The target is a reductase from Propionibacteriaceae, or possibly one domain of it. The site is a surface made mostly of beta strands and neighboring loops, and the binder is a helical miniprotein of 66 residues. All structures and outcomes here come from computer models and have not been checked in the lab.

Target sequence: MSEPAEPRDDLVAGVPAAEHLRRGMATFATGVTVITAYAGEIQYAMTANSFTSLSLDPPLVMVSVARGGRFHRPVLDAGAWAVSVLGADQLELARHFSDAHRDRLRQFETVPHRISTITGSPLLLGSLAWFECVTDRVVEAGDHSLLIGAVHSCWVTERPGRPLTYFRGAFLPGPG

Starting binder: KTLAEFVPEFSPEERAFYEELRPLRKELRKNPGSPEIHKRVRAFFKRLHRAGQYFSQELLELLENE

Structure prediction before any mutation:
């Protein structure tokens, strides 16, 4: 799940357009990813459900990142990032990296991962796939930036497994 | 497949990038936790992307196992 739009003040409670839009978008079932970056010797991550393919030739993907979130400045500074596609058994990882109150300095201490040789970003163990990306361009769009990434490496697990999905505000195991 | 099976087919531009990447990978293997080496590898791939060049996943894996 991508970071929610800014929670605050009068923009979350009683704002029918934003809440209604979220309800509508929630009916569009998606997979779940964790986007990671390495900047200033710190590891960053966020759970996202906006990840999608964009182009096969050249190989491009995209994800939206909230401009007010803590991931936005670091991922732009890094200019490179990685995507871990979560399996159904990784619900707790999805919750962990979507929790606004998590300890961001220690968020990887108990999370099995390896380091991307292309991006320096964490790659989560147990994932269905990894994409290792260099930022192609960034497009500002309202309260988010669209991050377009050039894929320089893609790994896919040989193990059977069902995807983690997000539907109507809930993380659920997807079809096999 | 081996590196020899991939390298002979490189264009001059592809070959130049390949020759730059090989020593970077050797340094990364010597110092895998080094932020400085990772920064150089990231910069290399940003330049590779700007030039419109890509290596196959198989080739990248071969280079990592040298």
């Amino acid at each position: 799940m991508s970071e929610p739009a800014e929670p605050r003040d009068d923009l979350v409670a009683g704002v029918p357009a934003a809440e209604h839009l979220r309800r509508g978008m929630a009916t569009f079932a998606t997979g779940v990813t964790v986007i990671t970056a390495y900047a200033g010797e710190i590891q960053y991550a966020m759970t996202a459900n906006s990840f999608t393919s964009l182009s096969l030739d050249p190989p491009l993907v995209m994800v939206s990142v909230a401009r007010g979130g803590r991931f936005h400045r670091p991922v732009l500074d890094a200019g490179a990032w990685a995507v871990s596609v979560l399996g159904a058994d990784q619900l707790e990882l999805a919750r962990h990296f979507s929790d606004a109150h998590r300890d961001r300095l220690r968020q990887f201490e108990t999370v099995p991962h390896r380091i991307s040789t292309i991006t320096g970003s964490p790659l989560l163990l147990g994932s269905l796939a990894w994409f290792e990306c260099v930022t192609d361009r960034v497009v500002e769009a309202g309260d988010h930036s669209l991050l377009i990434g050039a894929v320089h490496s893609c790994w896919v697990t040989e193990r059977p497994g069902r995807p983690l999905t997000y539907f109507r505000g809930a993380f659920l195991p997807g079809p096999g | 497949k081996t590196l020899a099976e991939f390298v002979p087919e490189f264009s001059p531009e592809e070959r130049a990038f390949y020759e730059e990447l090989r020593p970077l990978r050797k340094e990364l293997r010597k110092n895998p936790g080094s932020p400085e080496i990772h920064k150089r590898v990231r910069a290399f791939f940003k330049r590779l992307h700007r030039a419109g060049q890509y290596f196959s996943q198989e080739l990248l894996e071969l280079l990592e196992n040298e």

The starting design has no reliably predicted position on the target. Each mutant is built from the best design so far and compared with it.

## Mutant 1: position 54

What does Tyr54→Gln do in the loop after the binder's third helix?

Result: It is predicted to bind worse and is dropped. Neither version docks convincingly, so contacts cannot explain the difference.

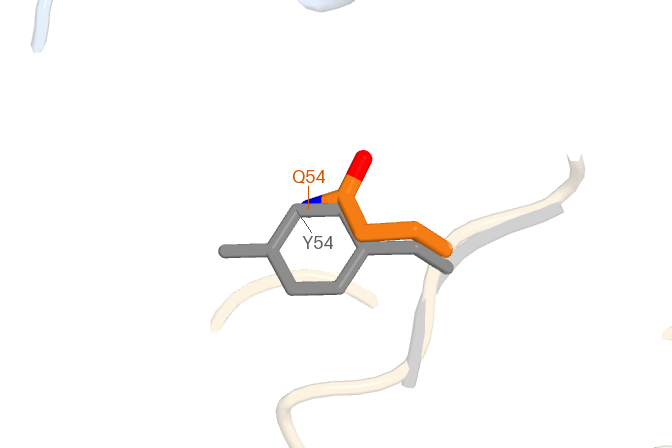
Tyr54→Gln, with the old binder overlaid on the new pose and no target residue near enough to draw; close-ups show old side chains in gray, new ones in orange and target residues in blue. Each close-up shows one of several predicted models, with close polar atoms joined by dashes; the text goes by what most predictions agree on, which may be fewer bonds.

## Mutant 2: position 42

How does Arg42→Lys fare in the binder's third helix?

Result: Computed binding goes down, so Arg42 stays. The substitution preserves the positive charge, but the binder's placement remains too uncertain to suggest a cause.

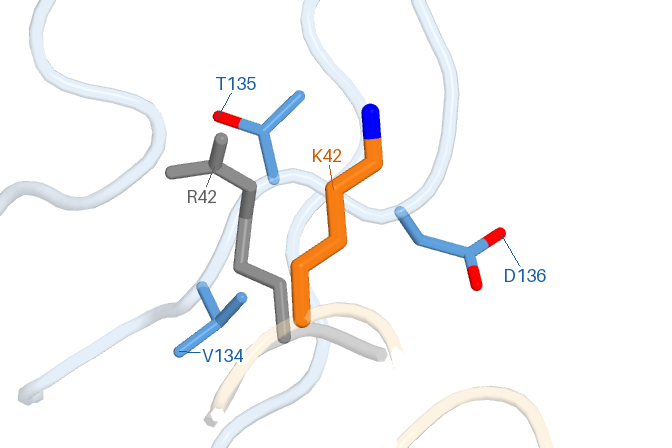
Arg42→Lys, with the old binder overlaid on the new pose, near target Val134, Thr135 and Asp136.

## Mutant 3: position 46

What about Lys46→Ile, one turn along the same helix?

Result: The modelled interaction gets much stronger, and this becomes the best design so far. The binder now has a well-defined pose, with Ile46 resting against target Gly79 and Val134. A branched hydrocarbon probably suits this small nonpolar patch better than lysine, whose charge is costly to bury.

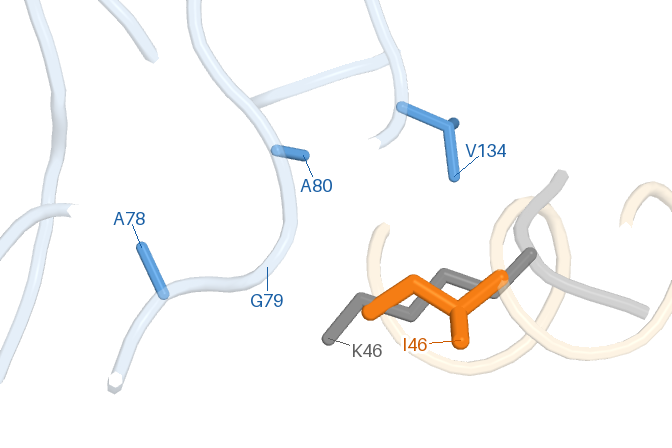
Lys46→Ile beside target Ala78, Gly79, Ala80 and Val134.

## Mutant 4: positions 35 and 48

What happens with Pro35→His and Leu48→Phe, both in the third helix?

Result: Computed binding is about the same, and neither is kept. Pro35 lies against target Glu41, while His35 also packs against and hydrogen-bonds to target Tyr38. Phe48 leans on target His152, which leucine only grazed. Meanwhile, binder Arg42 trades its backbone hydrogen bond to target Thr119 for one to Tyr38. Extra contacts need not add up to a predicted gain.

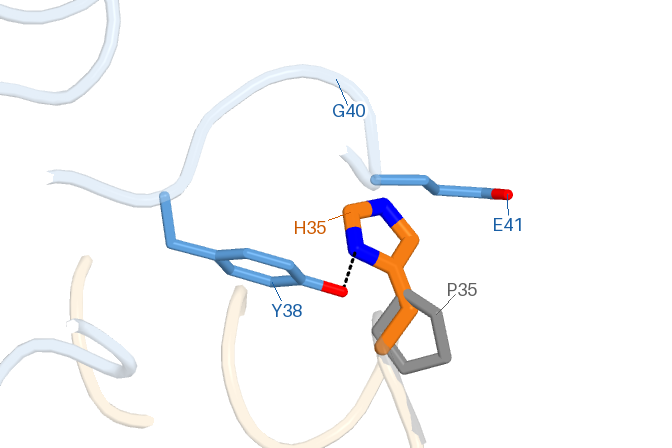
Pro35→His near target Tyr38, Gly40 and Glu41.

## Mutant 5: positions 4 and 64

How do Ala4→Glu in the first helix and Glu64→Leu in the fourth perform together?

Result: The pair is predicted to destabilize the complex greatly and is discarded. Position 4 has no lasting target contact either way, and Leu64 sits against target Thr117 as glutamate did. However, binder Arg25 loses its hydrogen bonds and packing with Thr117. That may contribute, though this mutant cannot separate the two substitutions.

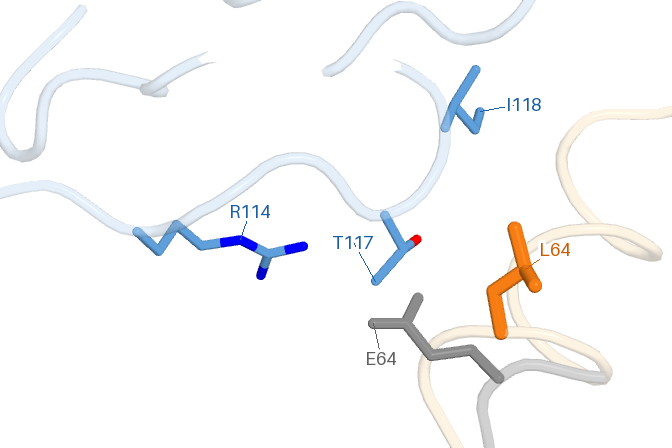
Glu64→Leu near target Arg114, Thr117 and Ile118.

## Mutant 6: position 54

Back in the binder's loop, what does Tyr54→Asn do?

Result: The modelled interaction gets weaker, so tyrosine stays for now. Its ring lies against target Pro59, Ala150 and His152, whereas asparagine only brushes His152. The short, polar side chain seems unable to cover this surface.

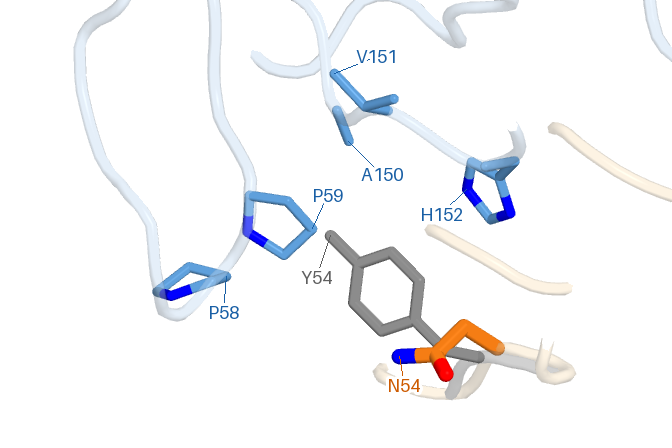
Tyr54→Asn near target Pro59, Ala150 and His152.

## Mutant 7: position 54

And what about Tyr54→Arg?

Result: Computed binding goes up, and Arg54 joins Ile46 in the best design so far. Arginine keeps the packing against target Pro59 but gives up Ala150 and His152, while binder Pro35 gains contact with target Tyr38. Its length may provide reach that asparagine lacks. Its charge might also suit the nearby target Asp57, although no salt bridge appears here.

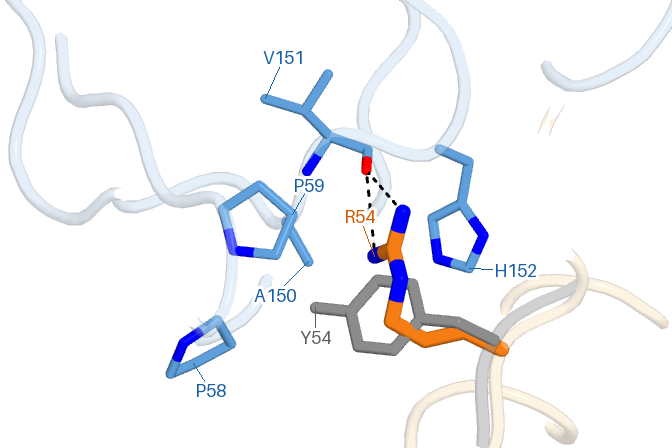
Tyr54→Arg near target Pro58, Pro59, Ala150 and His152.

## Mutant 8: position 64

What does Glu64→Leu do on its own?

Result: It is predicted to be harmful and is not kept. In this design Glu64 hydrogen-bonds to target Thr117; leucine can pack there but cannot make that bond. Binder Arg25 again loses its hold on Thr117. New contacts elsewhere, including a salt bridge from binder Lys39 to target Glu41, apparently do not compensate.

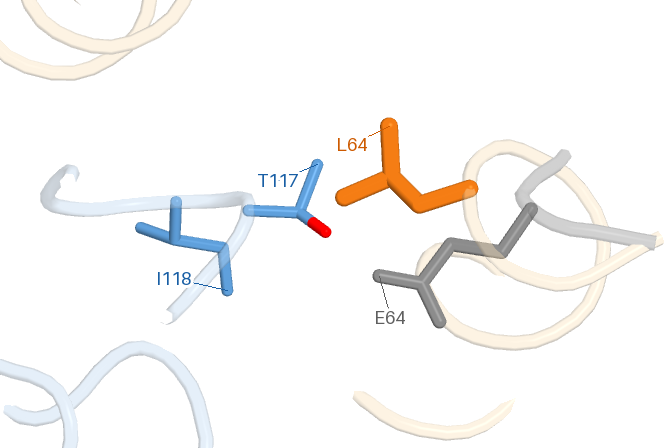
Glu64→Leu beside target Thr117 and Ile118.

## Mutant 9: position 41

What is the effect of Val41→Glu in the binder's third helix?

Result: The mutant is predicted to bind far worse and is rejected. Val41 nestles against target Ile118, and with glutamate the binder no longer has a reliable pose. The likely problem is forcing a charged group into a hydrophobic contact.

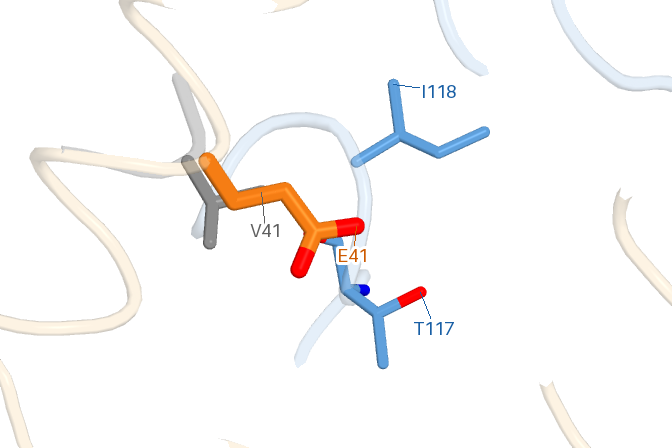
Val41→Glu beside target Thr117 and Ile118.

## Mutant 10: positions 60 and 64

How do Leu60→Met and Glu64→Pro fare in the fourth helix?

Result: Computed binding falls sharply, and both are dropped. Leu60 lightly touches target Ile118 and His152, and Glu64 bonds to Thr117, but neither replacement keeps a steady contact. Binder Arg25 also lets go of Thr117, although Arg54 gains a salt bridge with target Asp57. Proline may distort the helix, but its effect cannot be separated from methionine's.

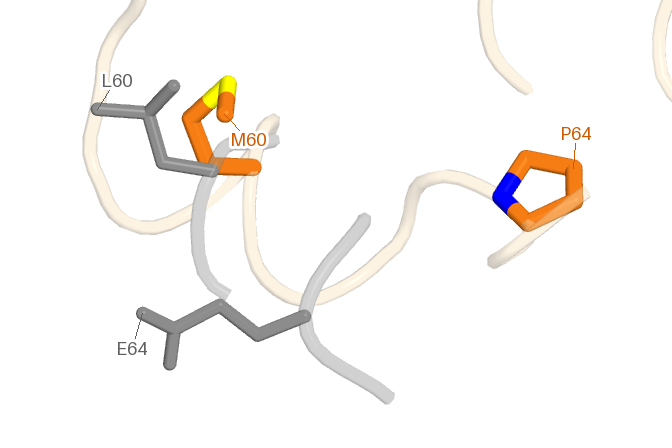
Glu64→Pro and Leu60→Met, with the old binder overlaid on the new pose and no target residue near enough to draw.

## Mutant 11: positions 25 and 30

What do Arg25→Tyr and Lys30→Ala do in the second helix?

Result: Together they are predicted to stabilize the complex, and both enter the best design so far. Like arginine, Tyr25 packs against target Thr117 and hydrogen-bonds to its backbone, though the bond to its side chain is gone. Position 30 stays clear of the target. A rigid ring may hold the loop more steadily than flexible arginine, but the predicted gain belongs to the pair.

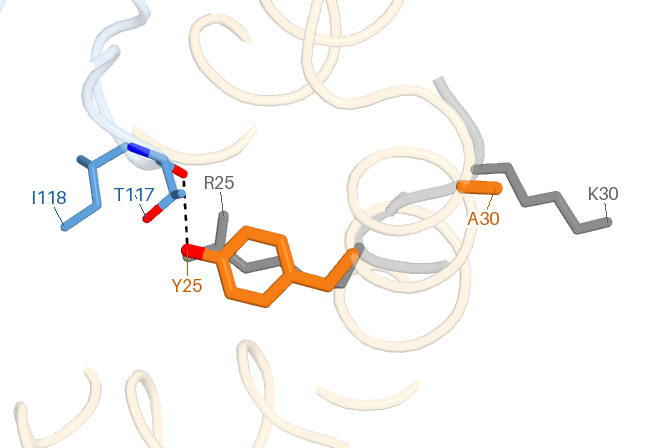
Arg25→Tyr and Lys30→Ala, with target Thr117 and Ile118.

## Mutant 12: position 23

Does Pro23→Gly, also in the second helix, make a difference?

Result: It is predicted to be harmless but no real help, so Pro23 remains. Neither residue engages the target. A salt bridge appears between binder Glu64 and target Arg114, without a clear computed benefit.

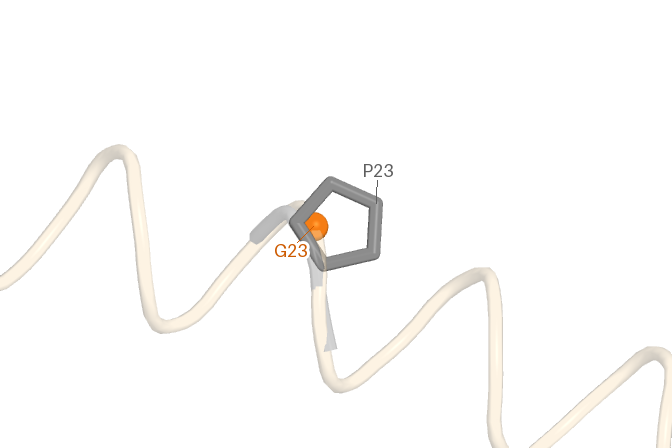
Pro23→Gly, with no target residue near enough to draw.

## Mutant 13: positions 35 and 64

What happens when Pro35→Gly accompanies Glu64→Leu?

Result: The modelled interaction is essentially unchanged, and the pair is not adopted. Glycine only skims target Tyr38, where proline packed, and Leu64 loses the hydrogen bond to Thr117. Binder Val41 leaves target Ile118, while binder Lys39 and Arg42 pick up contacts with Tyr38. These shifts may offset one another. Tyr25 also stays on Thr117, as Arg25 did not in the earlier Leu64 mutants.

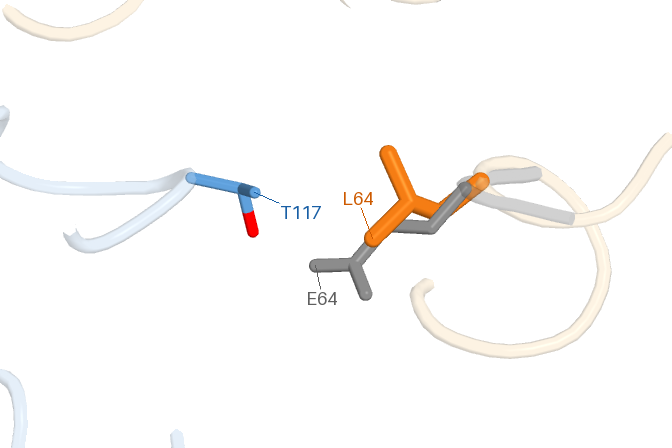
Glu64→Leu beside target Thr117.

## Mutant 14: position 18

What comes of Tyr18→Ala in the second helix?

Result: Computed binding goes down, and Tyr18 is retained. Neither side chain has a steady target contact, and binder His38 even gains packing against target Tyr38, so the interface offers no explanation. The ring may help support the binder's own fold.

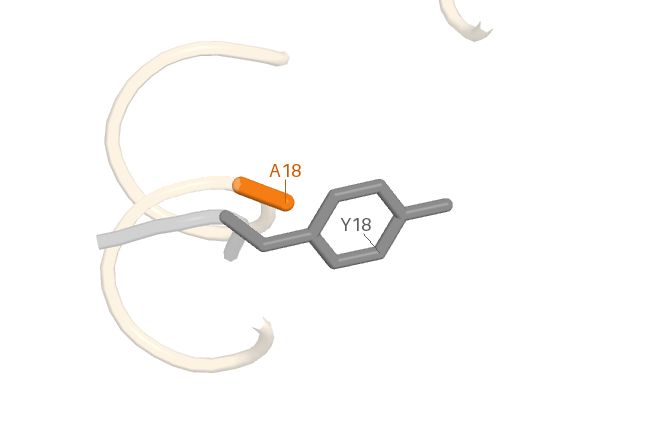
Tyr18→Ala, with no target residue near enough to draw.

## Mutant 15: position 36

How does Glu36→His fare near the start of the third helix?

Result: It is predicted to bind worse and is set aside. Position 36 holds no target residue in either form, so the effect looks indirect. Binder Tyr25 loses its backbone hydrogen bond to target Thr117, binder His38 leaves Gly120, and binder Val41 slides from Ile118 to Thr117. New bonds from binder Arg42 to the backbones of target Tyr38 and Ala78 seem not to make up for this.

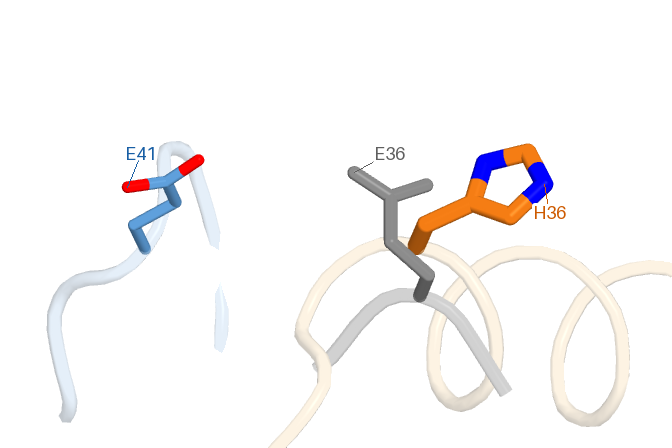
Glu36→His near target Glu41.

## Mutant 16: position 25

What does Tyr25→Ser do in the second helix?

Result: The modelled interaction weakens, so Tyr25 stays. Tyrosine's packing and hydrogen bond with target Thr117 both disappear, and binder Val41 loses Ile118. Serine also has a hydroxyl, but is probably too short to reach the loop as tyrosine and arginine do.

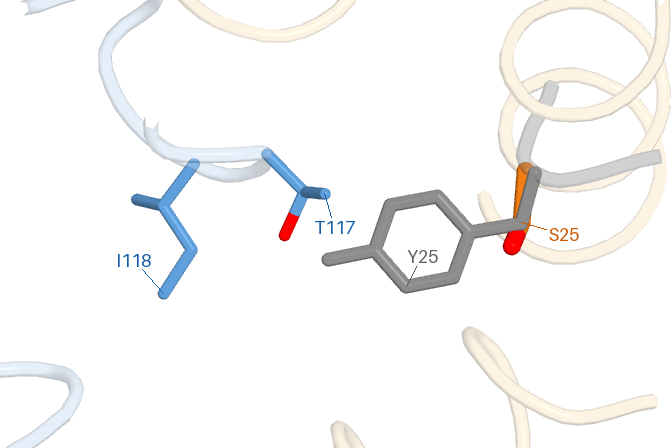
Tyr25→Ser near target Thr117 and Ile118.

## Mutant 17: positions 41 and 64

What is the combined effect of Val41→Ile and Glu64→Leu?

Result: Computed binding holds roughly level, and neither is carried forward. Ile41 preserves the hydrophobic contact with target Ile118. Leu64 packs against Thr117 without glutamate's hydrogen bond, while binder Gln57 gains a bond to target Ser153. The pair is tolerated, though each substitution's share is unknown.

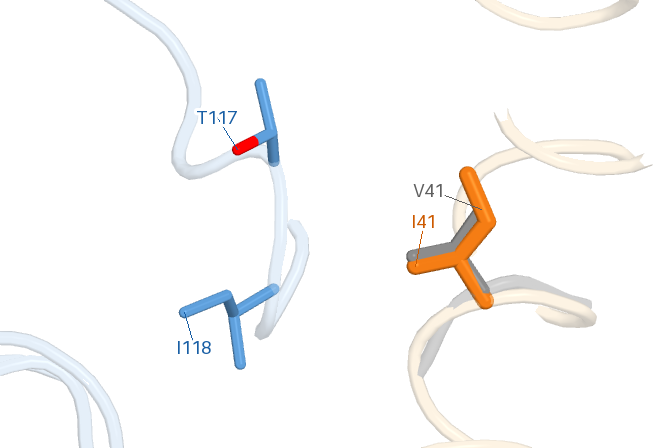
Val41→Ile beside target Thr117 and Ile118.

## What the target favors

The best design overall is mutant 11, carrying Lys46→Ile, Tyr54→Arg, Arg25→Tyr and Lys30→Ala. It has a confidently modelled interface and is predicted to bind far better than the start.

Final binder: KTLAEFVPEFSPEERAFYEELRPLYKELRANPGSPEIHKRVRAFFIRLHRAGQRFSQELLELLENE

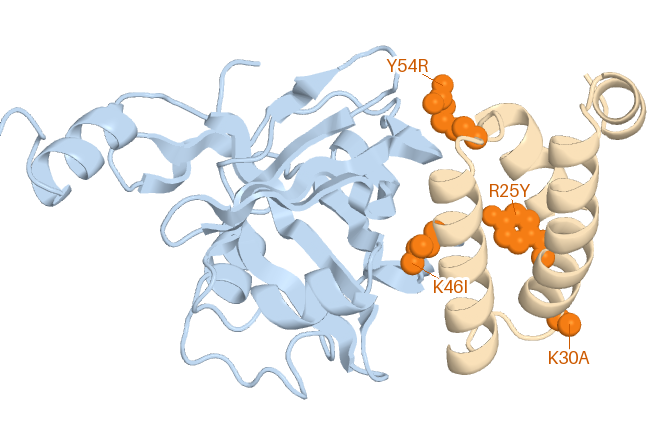
The final complex, with the target in pale blue, the binder in pale orange and side chains that differ from the start as orange spheres.

The predictions favor a hydrophobic center on the binder's third helix: Ile46 against target Gly79 and Val134, and Val41 against Ile118. Binder Phe45 also meets Ile118, and His49 packs on Val134 and Ala150 while bonding to Asp136, though neither was varied. Binder Arg42 bonds to the backbone of target Thr119.

At target Thr117, they favor side chains that both pack and hydrogen-bond: a long one such as tyrosine at binder position 25, and glutamate at 64. Leucine at 64 breaks even only in paired substitutions with Tyr25 present. At binder position 54, arginine reaching target Pro59 is the best option tried.

The models argue against lysine at 46, glutamate at 41, short polar residues at 25 or 54, and the Met60 and Pro64 combination. They also favor keeping binder Tyr18 and Glu36, whose replacement lowers computed binding even though neither steadily touches the target.